Minibinder variants against the flagellar export chaperone FliS

The target is the flagellar export chaperone FliS from Micrococcales.

Target sequence: MTTALFAPQLSAPQQSAQPTAQPSAAQLAAAQAKRAQLNRDAVLSATPVRLLTMLYDRLMLDLARAETAQVGENWPVASENLLHAQAIVDELTTSLNVTAWDGADGLLAIYTYVSNALIGANIHRDVARTRESIVLLEPLRQAWHEAAGALPAPQTAPSGEGYRGVA

Starting binder sequence: NKKEKLKKIIRILTMSPKEMEKEYSEINKLAKGLGEISEEDKKILKKFFKNLKSKEMKKQIFEELKFWKELD

A model of the two together, with the target as the first chain:
């Protein structure tokens, strides 16, 4: 009657490789390689002040990814991101000029605390320590970006993004 | 010295977390979990964030940025 619609007519095109989305595995790998190349070029051309803010931006990204992985109980991914975050904190700590900068005691205390908290977050699978580190570090990230914006505008890269990145 | 610092920062920014994990020592496993922030640490942190807006702290942050700028 009206129920004569079988799906055997579609059996021939059941190859998932053809009806899949436009991005093939090769296209995804090429896009990732291009993003990695663009990131490397941006880092290599960055001023040292820009590198500092990029370290903080990447640190916050690592911590956000670690938090998401911890909530999802993806402990290997959480560990990878926490370890990369620790490497950034260690670099910020060793780059701090504690003898020449009167405010350095506060920054050193924050970096020391966060370094230990991230170790504990990983070993004890403790998302609360990851979240606490995010809360402590975000005001610093904003302070560094604010201070960098108070310098004369760096025109080291004549990027078109400047006209749209006002916000 | 300064050039070595910049090279290390560039490596960290361009490495994946998985590549960094291979290089990072297993010192993670030695640390015990930390409790909450101690009351002394909380006071230091609150004072630091309260002072971030002060003219004195902005000068110190600006001098640290100049130190980074000289790494060029």

All structures and changes in binding described here are computational predictions, not experimental observations.

The first mutant, L13→S in the binder's first helix, is predicted to bind more weakly than the start. Leucine rests against target V43, M54 and L55, and its backbone hydrogen-bonds to target R58. The mutant has no reliable modelled complex, but serine is probably too small and polar for this hydrophobic patch. The start remains the running best.

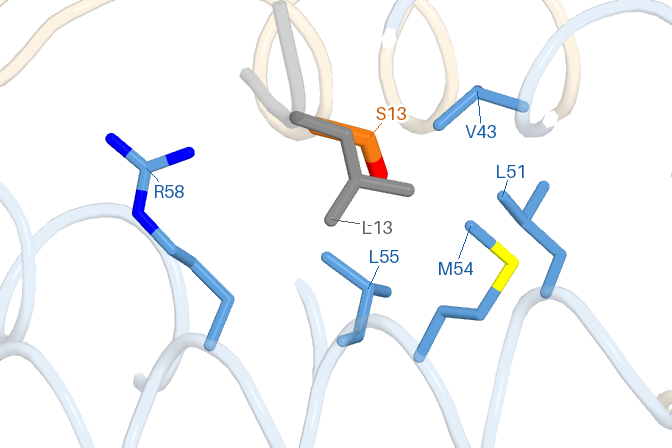
Binder L13→S beside target V43, M54, L55 and R58, with the old side chain gray, the new one orange and target residues blue. In every panel, a dashed line is a polar contact in that particular model; some don't hold up in repeat predictions, and the text doesn't count them.

Making I12→Y and K69→H together decreases predicted affinity. Binder I12 lies against target E91 and makes a backbone hydrogen bond to target H84, while binder K69 only grazes target V49. The mutant's placement is uncertain, and this pair alone cannot show which change is responsible. Neither is kept.

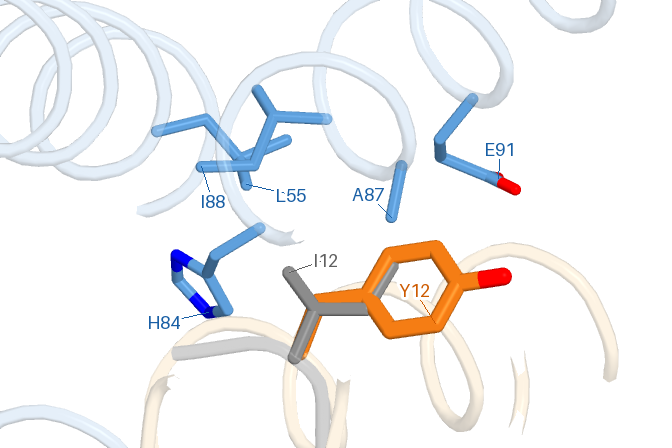
Binder I12→Y beside target H84, A87, I88 and E91.

E36→K leaves predicted affinity about the same and is not kept. Neither side chain makes a lasting target contact from this binder loop, which may explain why reversing the charge matters so little.

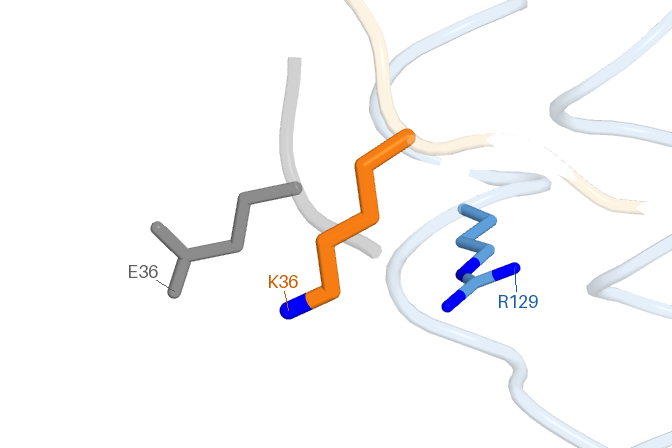
Binder E36→K near target R129, with the old binder overlaid on the new pose.

I44→V, in the third helix, is predicted to be harmless. Valine touches target A109 as isoleucine does, so the extra carbon appears dispensable. Binder E64 picks up a contact with target L96, but the running best stays as it is.

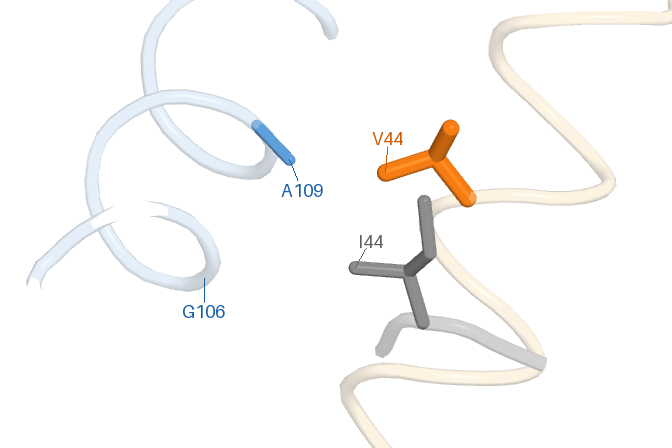
Binder I44→V beside target G106 and A109.

The I12→L mutant scores about level with the running best. Leucine preserves the backbone hydrogen bond to target H84 and the contact with E91, and also reaches A87. Other contacts come and go across the interface. An aliphatic side chain of the same size seems acceptable without offering an advantage, and I12 stays.

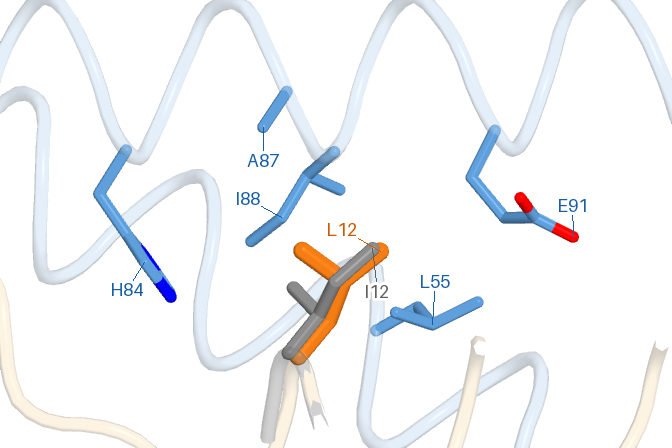
Binder I12→L beside target H84, A87, I88 and E91.

With Q60→K, in the fourth helix, predicted affinity increases. Glutamine touches target W101, D102 and G103, whereas lysine touches only W101, and binder L65 gains a contact with target A148. A positive charge may suit the acidic neighborhood of target D102 and D105, although lysine forms no salt bridge in this model. This mutant becomes the running best.

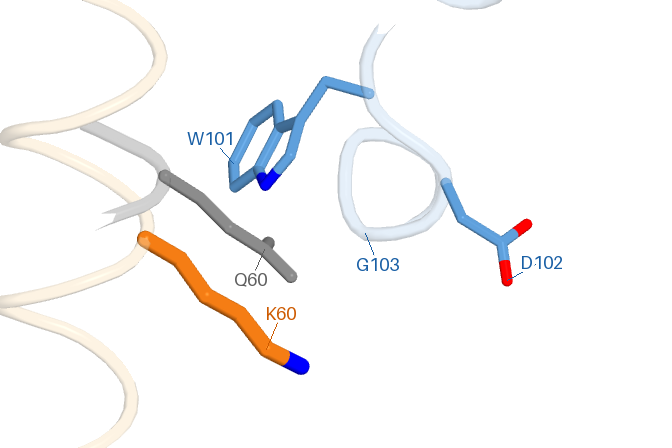
Binder Q60→K beside target W101, D102 and G103.

The mutant combining I12→W and K18→E is a far poorer predicted binder and is dropped. In the running best, binder I12 sits against target I88 and E91, and binder K18 against target E80. No dependable bound structure emerges for the mutant. Tryptophan could crowd its site and glutamate could repel target E80, but the effects cannot be separated.

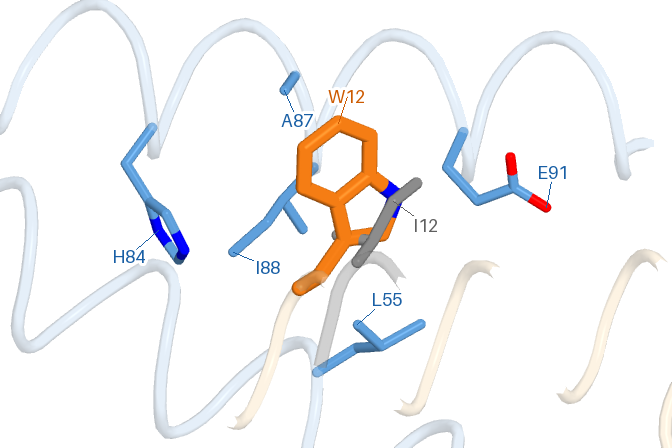
Binder I12→W beside target H84, A87, I88 and E91.

E64→A sharply decreases predicted affinity. This fourth-helix glutamate hydrogen-bonds to the backbone of target N97 and lies against target W101 and W144. The mutant cannot be placed with confidence, but a methyl group can neither make that bond nor cover as much aromatic surface, which plausibly accounts for the loss. E64 is retained.

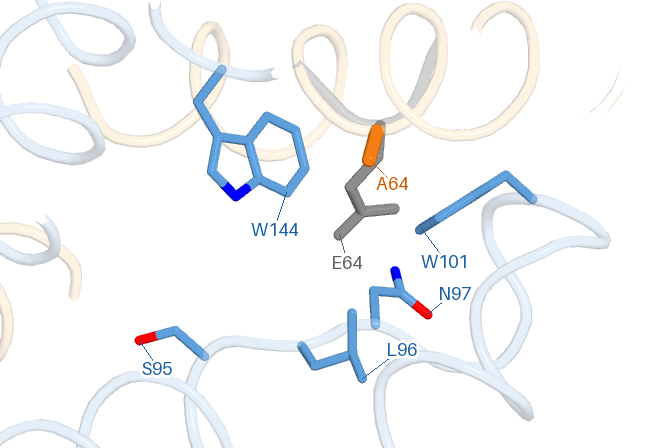
Binder E64→A beside target N97, W101 and W144.

On its own, I12→Y scores below the running best and is set aside. The bound arrangement is again uncertain, but tyrosine evidently carries a predicted cost without K69→H. Since leucine is tolerated and every mutant with an aromatic residue here loses ground, the space beside target H84, I88 and E91 probably cannot accommodate a large ring.

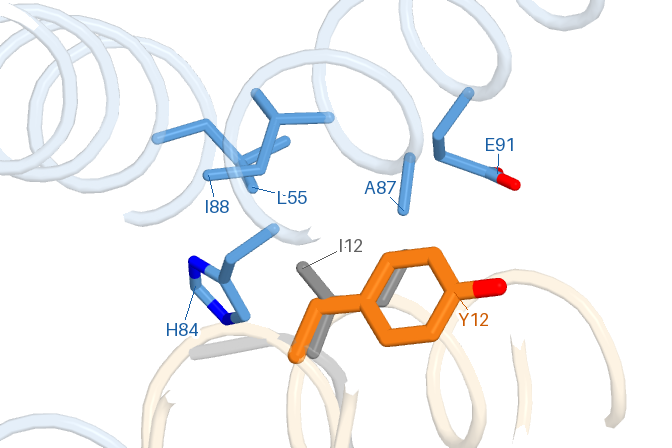
Binder I12→Y beside target L55, H84, I88 and E91.

Together, Y24→Q and G35→S are predicted to be harmful, and neither is kept. Binder Y24, in the second helix, spreads over target L83, Q86 and A87 and hydrogen-bonds to D90. Binder G35 only brushes target N116. Losing the tyrosine ring could matter, but with two changes and no trustworthy complex the cause remains open.

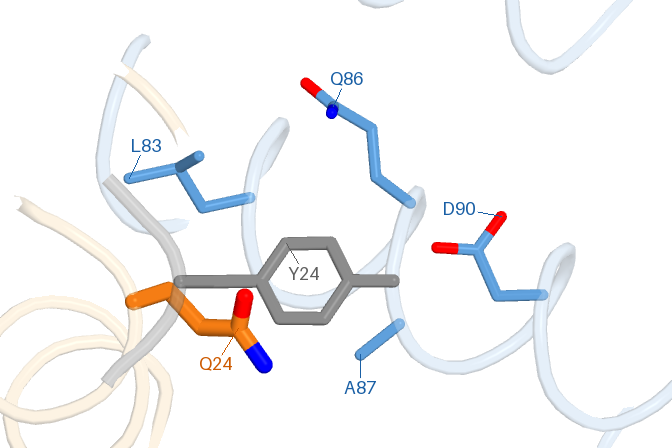
Binder Y24→Q beside target L83, Q86, A87 and D90.

G35→S alone is predicted to bind more weakly, so the preceding loss cannot be assigned to Y24→Q. The glycine's faint contact with target N116 does not explain the result, and the mutant's position is unresolved. The binder loop may need a backbone shape that glycine adopts more easily. G35 stays.

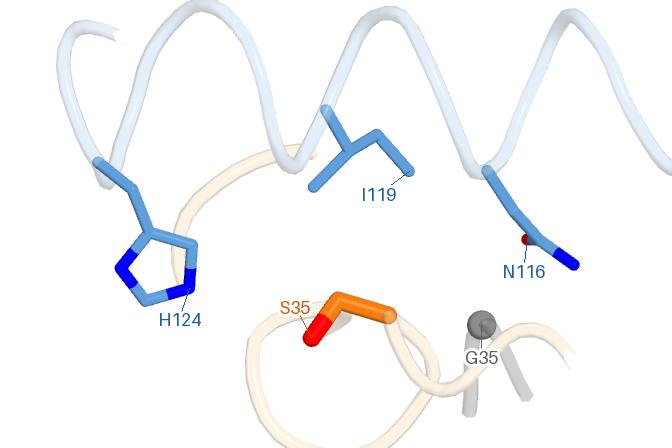
Binder G35→S near target N116, I119 and H124, with the mutant overlaid on the earlier pose.

Predicted affinity decreases with N28→D, in the second helix. Asparagine lies against target L83, while the aspartate mutant yields no reliable complex. The side chains are similar in shape, so the likely cost is a negative charge next to a hydrophobic surface. The change is discarded.

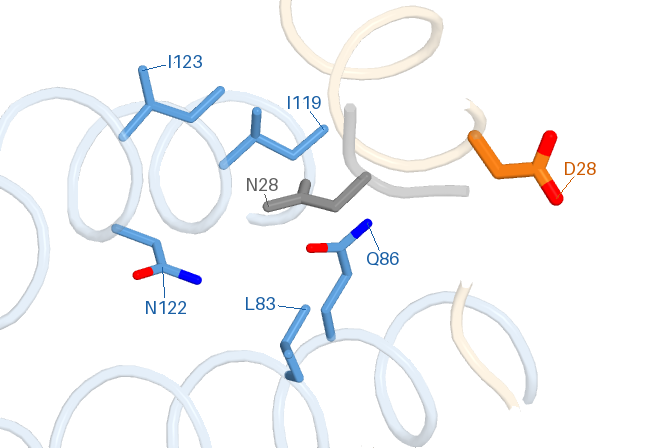
Binder N28→D near target L83, Q86 and I123, with the mutant overlaid on the earlier pose.

The mutant with P17→H and F67→T scores far below the running best and is dropped. Binder P17, early in the second helix, touches target E80 and N81, and binder F67, in the fourth, touches target N97. Losing either proline's rigidity or phenylalanine's broad surface could hurt, but the mutant's structure is too uncertain to tell.

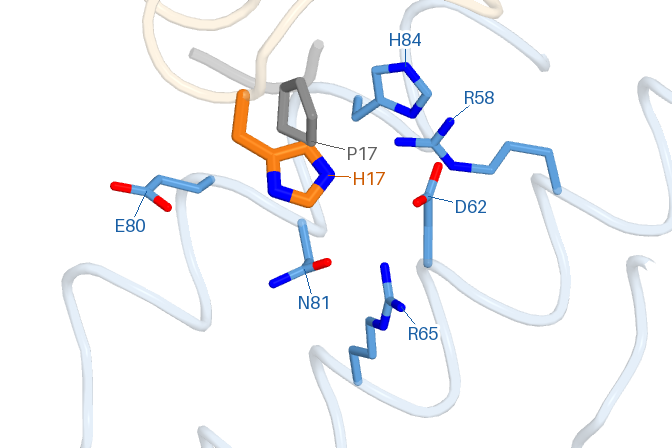
Binder P17→H beside target R58, E80, N81 and H84.

Combining K8→R and L45→I greatly increases predicted affinity. In the first helix, arginine preserves lysine's salt bridge with target E91. In the third, isoleucine keeps the contacts with target I110 and Y113 and adds A109. Binder F48 and M57 now reach target W101, and binder F49 reaches target L140, while binder L6, N28 and I44 each lose a contact. The third and fourth helices may sit more snugly on the target, but neither change can be credited alone. Both enter the running best.

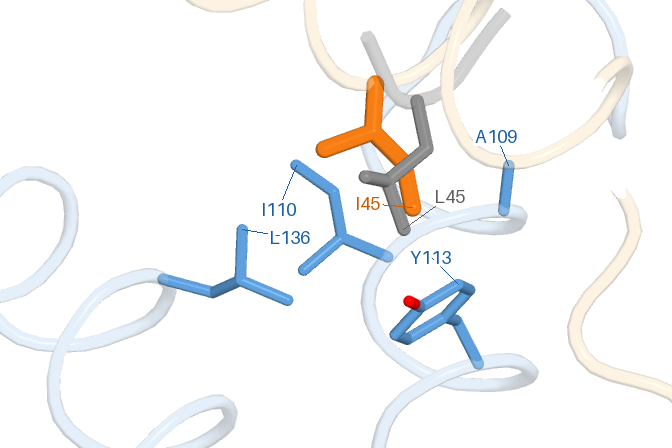
Binder L45→I beside target A109, I110, Y113 and L136.

K60→I is predicted to be very harmful. In the running best, the lysine now forms a salt bridge with target D105 as well as touching W101. Isoleucine touches target W101 and G103 but has no charge to pair with D105, and the newly gained contacts of binder F48, F49 and M57 disappear. New polar contacts from binder K5 do not make up for this. Lysine outperforms both glutamine and isoleucine, suggesting that its charge matters, and it stays.

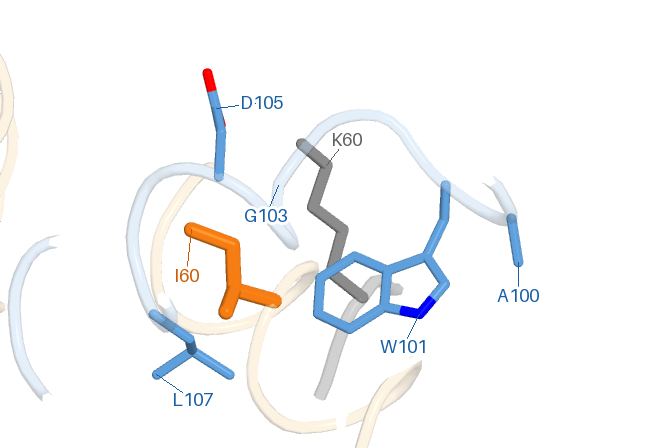
Binder K60→I beside target W101, G103 and D105.

With T14→S and P17→N, the binder is predicted to bind much more weakly. Threonine, at the end of the first helix, rests on target R40 and V43, which serine hardly reaches. Asparagine keeps proline's contact with target E80 and hydrogen-bonds to R58, but loses N81. Binder M15 also loses its backbone hydrogen bond to target H84. The pair may disturb the turn between the first two helices, and neither change is kept.

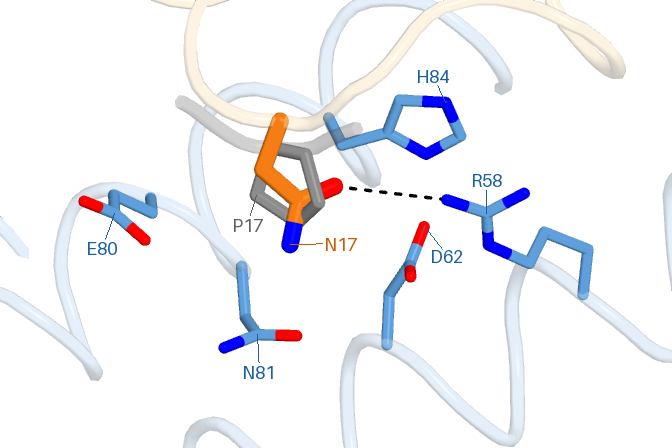
Binder P17→N beside target R58, E80, N81 and H84.

R8→S with K18→N gives a much poorer predicted binder and is dropped. Serine replaces the salt bridge to target E91 with a hydrogen bond, while asparagine still touches target E80. Binder K60 loses its salt bridge, and binder F48 and M57 lose contact with target W101. Each change removes a positive charge beside a target glutamate, so either or both could be responsible.

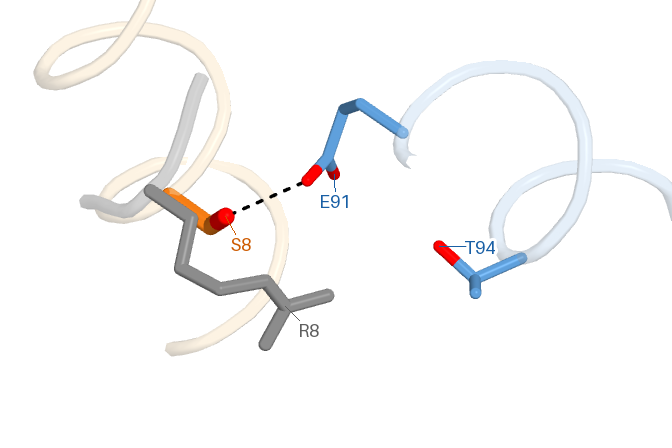
Binder R8→S beside target E91 and T94.

The I10→K mutant is predicted to bind more tightly. From the first helix, lysine retains isoleucine's contacts with target V43 and L44, adds L51 and hydrogen-bonds to the backbone of L44. Its long carbon chain appears to serve the hydrophobic patch while its amine finds a polar partner. Binder L6, N28 and L65 regain contacts, though binder I12 loses target I88. K10 joins the running best.

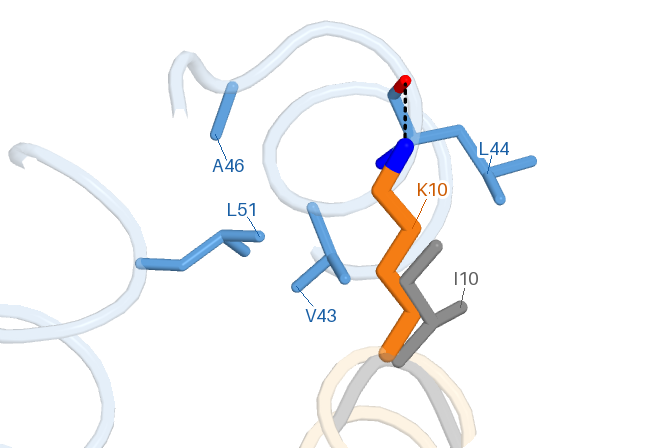
Binder I10→K beside target V43, L44, A46 and L51.

Pairing M15→S with I44→K decreases predicted affinity. Serine preserves the binder loop's backbone hydrogen bonds to target R58 and H84, and lysine settles against target A109, which isoleucine only skims in the running best. Salt bridges appear elsewhere, but binder M20, N28 and M57 lose contact with target A87, L83 and W101, respectively. These mixed shifts give no clear explanation, and neither change is kept.

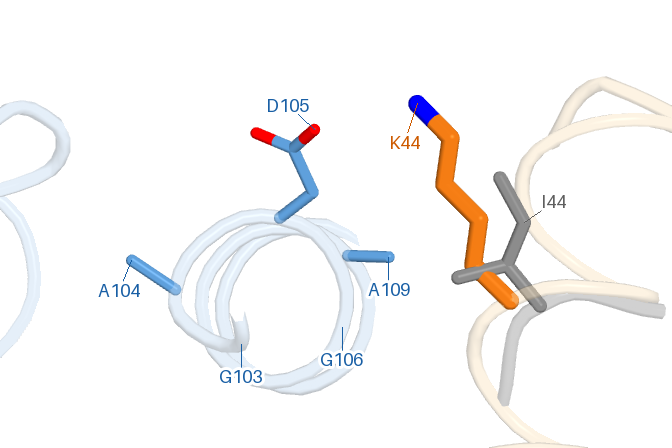
Binder I44→K beside target D105, G106 and A109.

The best design overall carries K8→R, I10→K, L45→I and Q60→K. It is predicted to bind far more tightly than the start, and its interface is modelled with confidence.

Final binder sequence: NKKEKLKRIKRILTMSPKEMEKEYSEINKLAKGLGEISEEDKKIIKKFFKNLKSKEMKKKIFEELKFWKELD

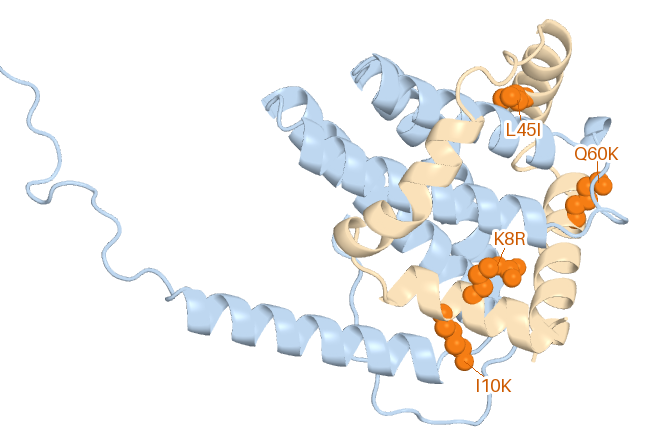
The whole final complex, with the target pale blue, the binder pale orange and side chains that differ from the start as orange spheres.

The predictions favor a binder that covers the hydrophobic surfaces of FliS and places positive charges beside particular acidic residues. Binder I9 and L13 supply aliphatic contacts around target L55, binder I45, F48 and F49 cover the patch around target I110 and L140, and binder I61 and L65 meet target W144. Binder Y24 and W68 lay aromatic rings against target L83 and L52, respectively, though neither is tested alone. The favored polar features are arginine at binder position 8 facing target E91, lysine at 60 facing target D105, lysine at 10 reaching the backbone of target L44, and glutamate at 64 reaching the backbone of target N97.

The predictions also favor a medium-sized aliphatic residue at binder position 12, a neutral asparagine at 28 and glycine at 35. On the weaker evidence of paired changes, they favor preserving the binder's turn from T14 to K18, whose backbone engages target R58 and H84. The changes to avoid are shrinking binder L13 or E64, putting an aromatic ring at 12 or a negative charge at 28, and removing the positive charge at 60.